# Tuning a nanobody against a DUF7344 protein

The target is a DUF7344 domain-containing protein from the Haloferacales, an order of salt-loving archaea. The binder, a nanobody, sits against a mostly helical site that mixes hydrophobic side chains with lysines and small polar residues.

Target sequence: MEQQTNSVTTSTALELLKNPCRKALLQQLILVEQQPVHLDHLIGLLPDGNSPEAQAQLKTELHHIHLPKLADADVIAYNQTDETISYRSTRKIEKLIDFIDTSL

Starting nanobody: QVQLQESGGGLVQAGGSLRLSCATSTHTSGRTLFAWFRQAPGKEREFVAVLADKIDFTDYANSVKNRFTISRDNAKNTVYLQMNSLKPEDTAVYYCAAYEFVRVGGFTEILDNWGQGTQVTVSS

Predicted structure:
């Protein structure tokens, strides 16, 4: 095996998907045609609280917790300076999301 | 919640085989994904194998590929881990886990449940 394939472990994938926010973010990133995508745009697509305070808290959690976790697993590329995100195609993640969402 | 009980652990010589069993409750509230994890003394718990029953999805840690097989017998409500060509580094407490996917409002949540573990010891 010469190059790294995107080889996120199943344990890491399950951990990432256990958090509803990370799962919803990934679902939106899989669907978005134009990338990279700005964080504020993604926040607008997520199911979330209706107050500015809840949205600000979500942005803080994404910025400091969720996006770094996804980037460390090589599931996204996160440019913190530009606040942009690109999805790195991950067959294992997509199969798990499909399993989770089908027939529920 | 799914309740899980592992059995079948024990002492075995290197090169040998064991089959672990995980009895599952008959009640499941949706799609369920079954997994085996293991934890060796002084180490973090690590993934071993996973099975998503309905979509014929399985995956294995690289360290156990081609030696271990996860399977499920729906009639007996039991998940198995067949472990072949065992090595001393496979020595660990093995845990069965179930991940249930449940709709809450407009959102899907993942609930995990774990068994108590069964010891596997592989002597050289």

All structures and binding effects here are predicted by computation, not measured. Numbering runs sequentially along each chain, without an antibody scheme.

At the start, the binder's three variable loops, CDR1 to CDR3, converge on target F99 through L33, A52, I55 and F101. Binder F47, V50 and D59 meet target T10, while CDR3 also reaches target K18 and P20. Each round makes one mutation in the incumbent, the best design so far.

## Round 1: V50Y

V50Y, in CDR2, is predicted to be tolerated without gain. Valine touches target T10; tyrosine keeps that contact, reaches target L14 and hydrogen-bonds to target S11. However, binder F57 loses target K95 and binder T108 loses target L104, which may offset the additions. The starting design stays.

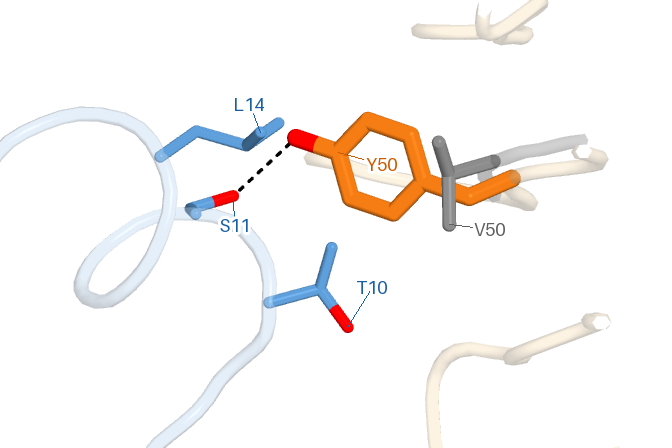
V50Y beside target T10, S11 and L14, with the old side chain gray, the new one orange and target residues blue. Each close-up shows one of several predicted models, with close polar atoms joined by dashes; the text follows the consensus of the predictions, so the two can differ.

## Round 2: L33T

With L33T in CDR1, the nanobody is predicted to bind more weakly. Leucine rests against target L14 and F99, whereas threonine cannot be placed reliably. A shorter, more polar side chain probably covers this hydrophobic patch poorly, and leucine is retained.

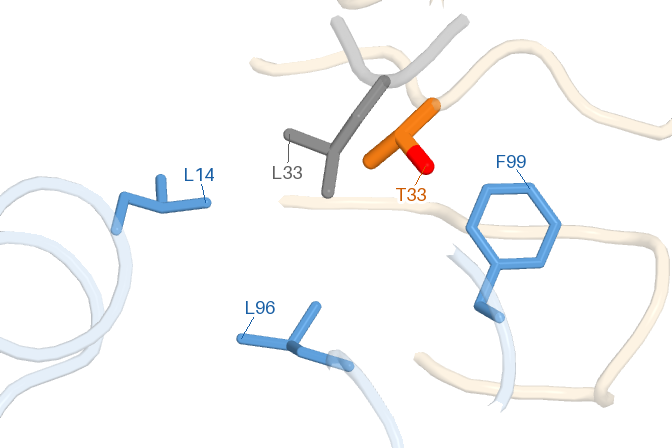
L33T with target L14, L96 and F99.

## Round 3: F107M

F107M leaves predicted binding about the same. Phenylalanine and methionine both lie against target P20, suggesting that a flexible hydrophobic chain can supply this CDR3 contact as well as the ring does. The incumbent stands.

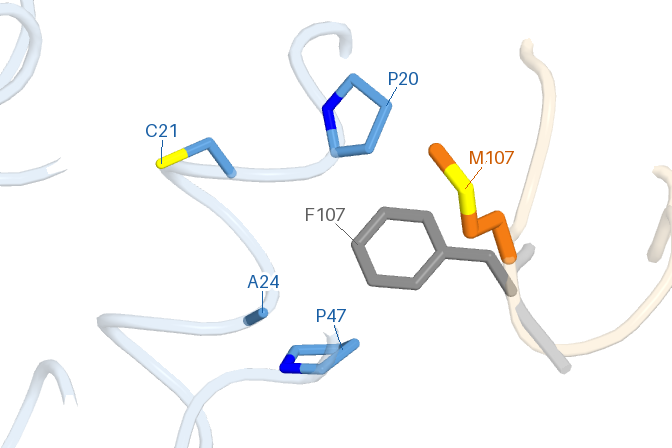
F107M near target P20, C21, A24 and P47.

## Round 4: T108W

T108W, also in CDR3, is expected neither to help nor to hurt. Threonine contacts target I100 and L104, while tryptophan contacts target I100 and K23. The extra bulk appears merely to exchange one partner for another, and it is not kept.

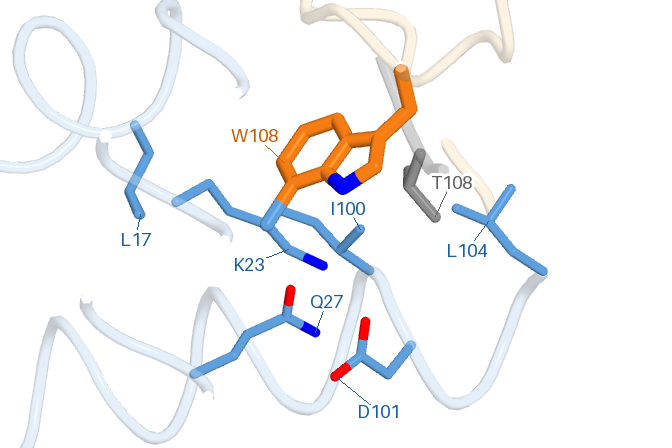
T108W among target L17, K23, Q27, I100, D101 and L104.

## Round 5: F101W

The CDR3 mutation F101W is predicted to be advantageous, giving a new incumbent. Phenylalanine lies against target F99 and I100. Tryptophan keeps I100 and hydrogen-bonds to the backbone of target L17, while binder Y99 gains target K18.

Tryptophan offers a broader hydrophobic face and a ring NH that can donate a hydrogen bond. Either might contribute here, even though binder F107 loses target P20 and binder T108 loses target I100.

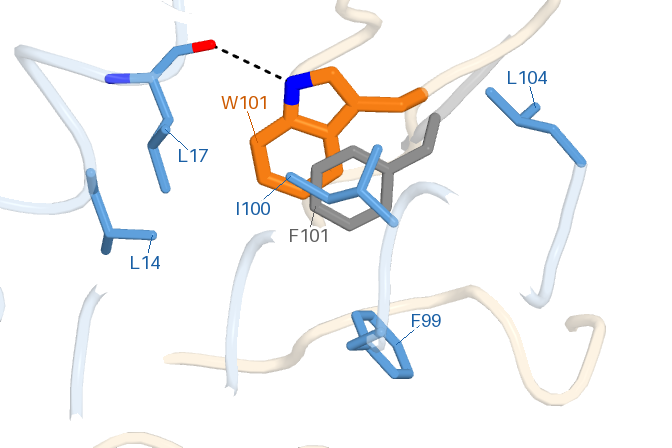
F101W with target L14, L17, F99, I100 and L104.

## Round 6: L33Y

The L33Y variant is predicted to bind far worse and is discarded. The incumbent's leucine contacts target L14, but tyrosine has no dependable modelled position. Since both a smaller and a larger hydroxyl-bearing residue do poorly, this spot seems to need leucine's shape, its nonpolar character, or both.

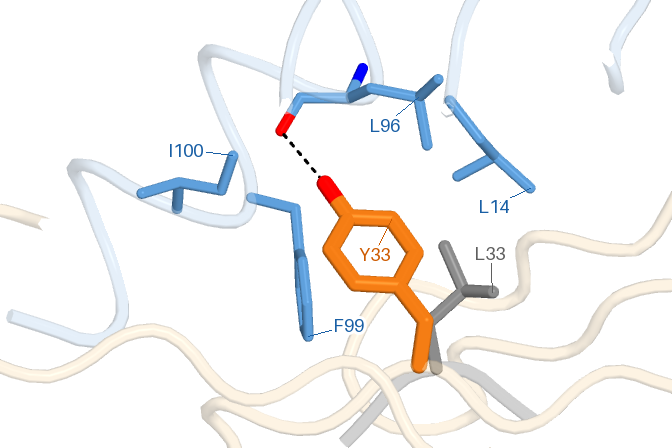
L33Y beside target L14, L96, F99 and I100.

## Round 7: K54H

K54H, in CDR2, is predicted to be neutral, so lysine stays. Either side chain only grazes target F99. Elsewhere, binder F107 picks up target P20 and A24, binder E109 meets P20, and binder W101 loses its hydrogen bond to target L17. These shifts may cancel, or each may matter little.

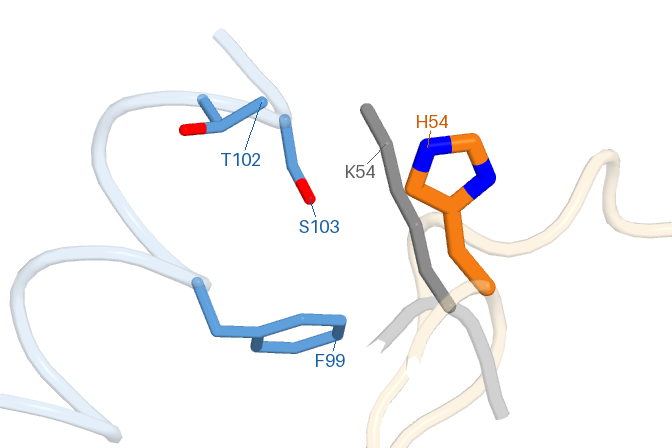
K54H near target F99, T102 and S103.

## Round 8: V102S

V102S is expected to hurt and is not adopted. Valine makes only glancing contact with target L104, and serine's placement is uncertain, so the contacts do not explain the result. One possibility is that the branched valine helps CDR3 hold its shape.

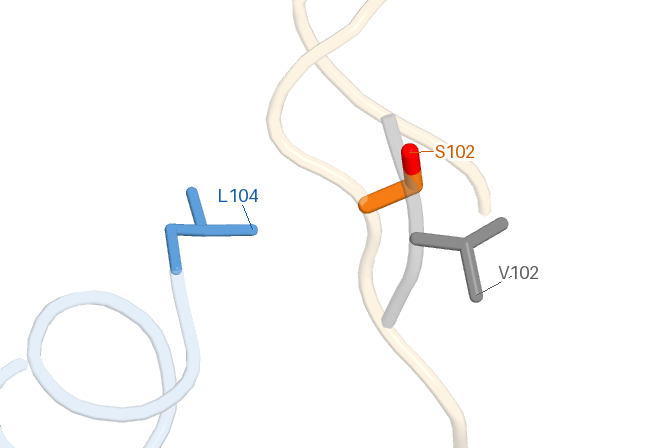
V102S with target L104.

## Round 9: R31K

Predicted binding is essentially unchanged by R31K in CDR1. Arginine leans on target S103 and hydrogen-bonds to its backbone. Lysine keeps the contact without the bond, while binder F107 regains target P20. The bond therefore looks dispensable, though the incumbent keeps arginine.

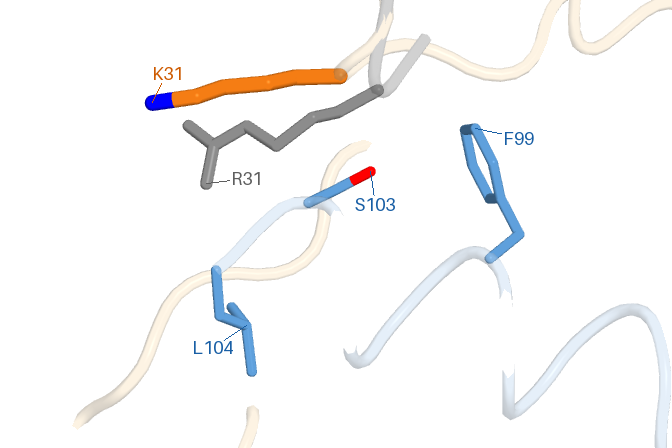
R31K beside target F99, S103 and L104.

## Round 10: D59S

A nanobody carrying D59S in CDR2 is predicted to bind more weakly. Aspartate hydrogen-bonds to target T10 and forms a salt bridge, a pairing of opposite charges, with target K92. Serine cannot be positioned with confidence; being shorter and uncharged, it is unlikely to serve both partners. Aspartate remains.

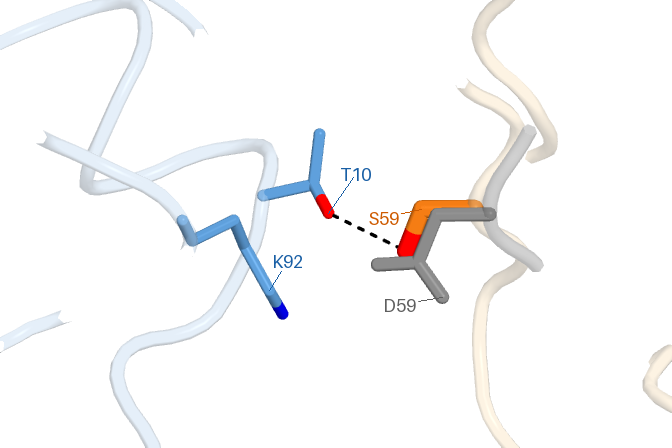
D59S with target T10 and K92.

## Round 11: Y99W

Y99W, in CDR3, is predicted to be damaging, and tyrosine stays. Both rings contact target L14 and K18, but binder W101 loses its hydrogen bond to target L17. That bond also disappears in round 7 without a net penalty, so it is a doubtful explanation. The larger ring may simply fit less comfortably.

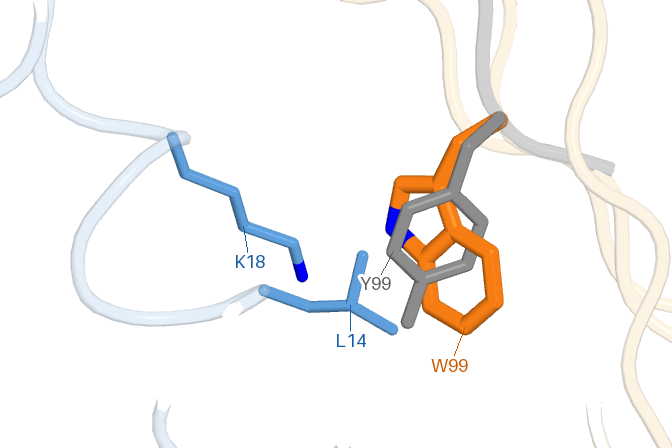
Y99W beside target L14 and K18.

## Round 12: Y99R

Y99R is expected to hurt. Arginine gives up tyrosine's packing against target L14 and K18 and brings a positive charge close to that lysine. Lost packing and repulsion are both plausible causes. Elsewhere, the backbone of binder D56 gains a hydrogen bond to target K95, and binder W101 gains target F99 while losing its bond to target L17. The incumbent is unchanged.

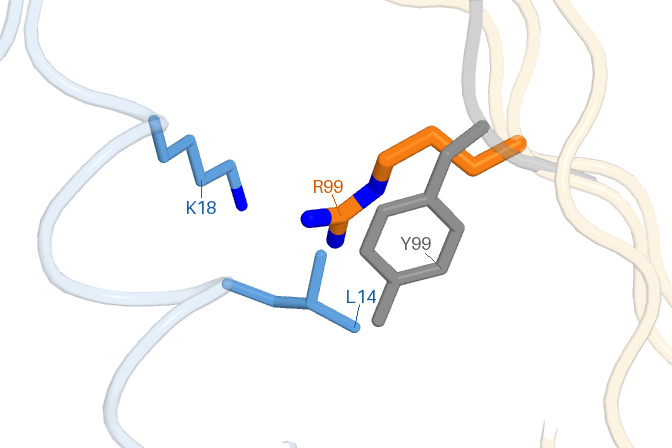
Y99R beside target L14 and K18.

## Round 13: F107W

With F107W, the nanobody is predicted to bind far more tightly, and it becomes the incumbent. Beforehand, phenylalanine only brushes target D48. Tryptophan settles against target P20, C21, A24, P47 and L58 and hydrogen-bonds to D48. Binder E109 also gains target P20, while binder W101 loses its bond to target L17.

The double ring appears to fill a largely nonpolar hollow between helical and loop residues. Methionine, tried in an earlier background, reaches only target P20, so one neutral substitution does not show that a position has nothing to offer.

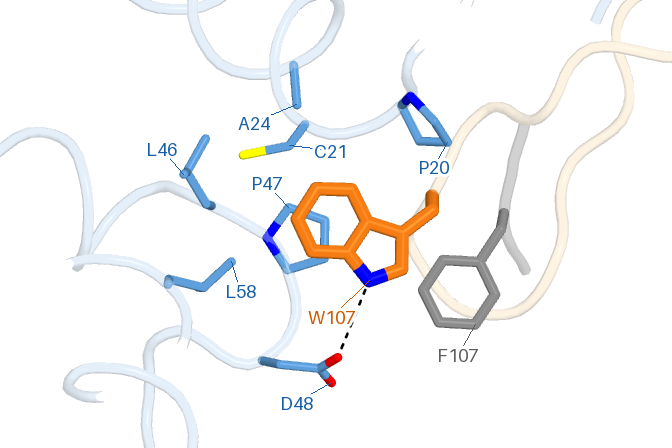
F107W among target P20, C21, A24, L46, P47, D48 and L58.

## Round 14: K54S

K54S is predicted to be tolerated, with no benefit, and is set aside. Lysine has no stable target contact in this incumbent, and serine scarcely reaches target F99. Together with K54H, this suggests that the position contributes little.

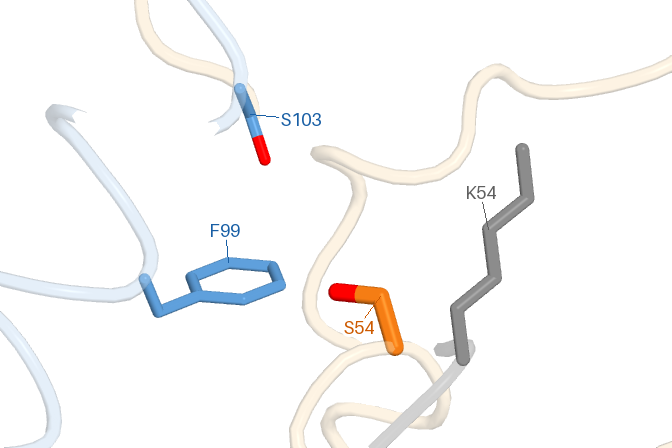
K54S near target F99 and S103.

## Round 15: D56H

The CDR2 variant D56H is predicted to bind about as well as the incumbent, which stays. Aspartate just skims target K95, and histidine finds no lasting partner. An acidic residue near a lysine apparently adds little when the two hardly meet.

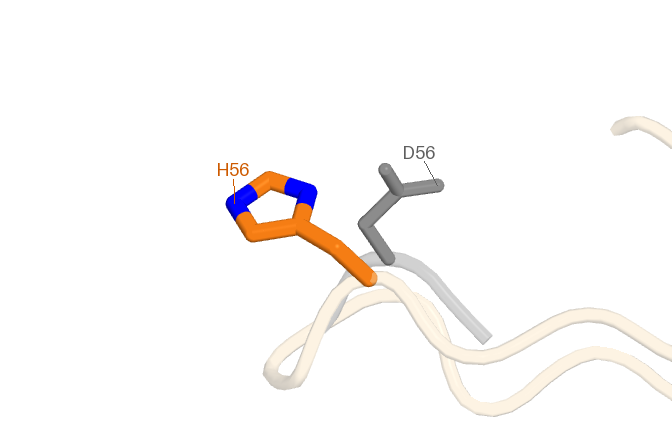
D56H, with no target residue close enough to be drawn.

## Round 16: I110T

I110T, in CDR3, is expected to help and is carried forward. Isoleucine rests against target K18; threonine preserves that contact and adds a hydrogen bond to the lysine's backbone. Binder D112 now forms a salt bridge with K18, and binder W101 gains target F99, while binder E109 loses target P20. The smaller, hydroxyl-bearing residue plausibly suits this polar spot and leaves room for the charge pair.

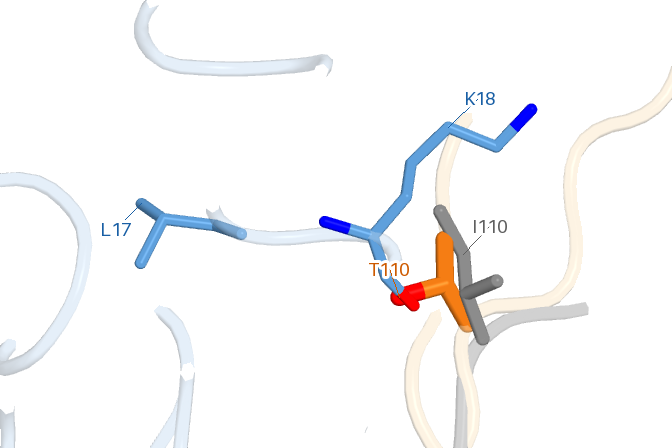
I110T with target L17 and K18.

## The design with F101W, F107W and I110T

The best design overall carries these three CDR3 mutations. It is predicted to bind far better than the starting nanobody, and its interface is modelled with confidence.

Final nanobody: QVQLQESGGGLVQAGGSLRLSCATSTHTSGRTLFAWFRQAPGKEREFVAVLADKIDFTDYANSVKNRFTISRDNAKNTVYLQMNSLKPEDTAVYYCAAYEWVRVGGWTETLDNWGQGTQVTVSS

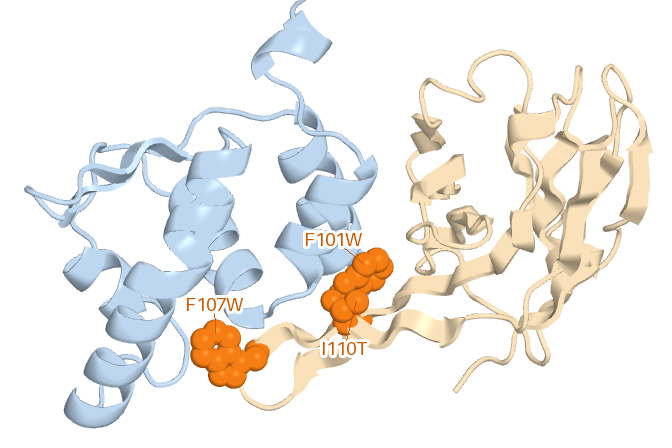
The final complex, with the target pale blue, the binder pale orange and the side chains changed by F101W, F107W and I110T as orange spheres.

## What this target wants from a binder

The predictions favor tryptophan at two binder positions: W107 against target P20, C21, A24, P47 and L58, and W101 against target F99 and I100. Neither retains its initial hydrogen bond in the final model, so broad packing is the likelier lasting benefit. Around target L14, they favor leucine at binder position 33 and tyrosine at 99.

Polar residues are favored where they have definite partners. Binder D59 pairs with target T10 and K92, while binder T110 and D112 engage the backbone and charge of target K18, although D112 is never tested by mutation.

The substitutions tried at binder positions 31, 50, 54, 56 and 108 make little predicted difference. The predictions argue against threonine or especially tyrosine at 33, extra bulk or positive charge at 99, and serine in place of either the aspartate at 59 or the valine at 102.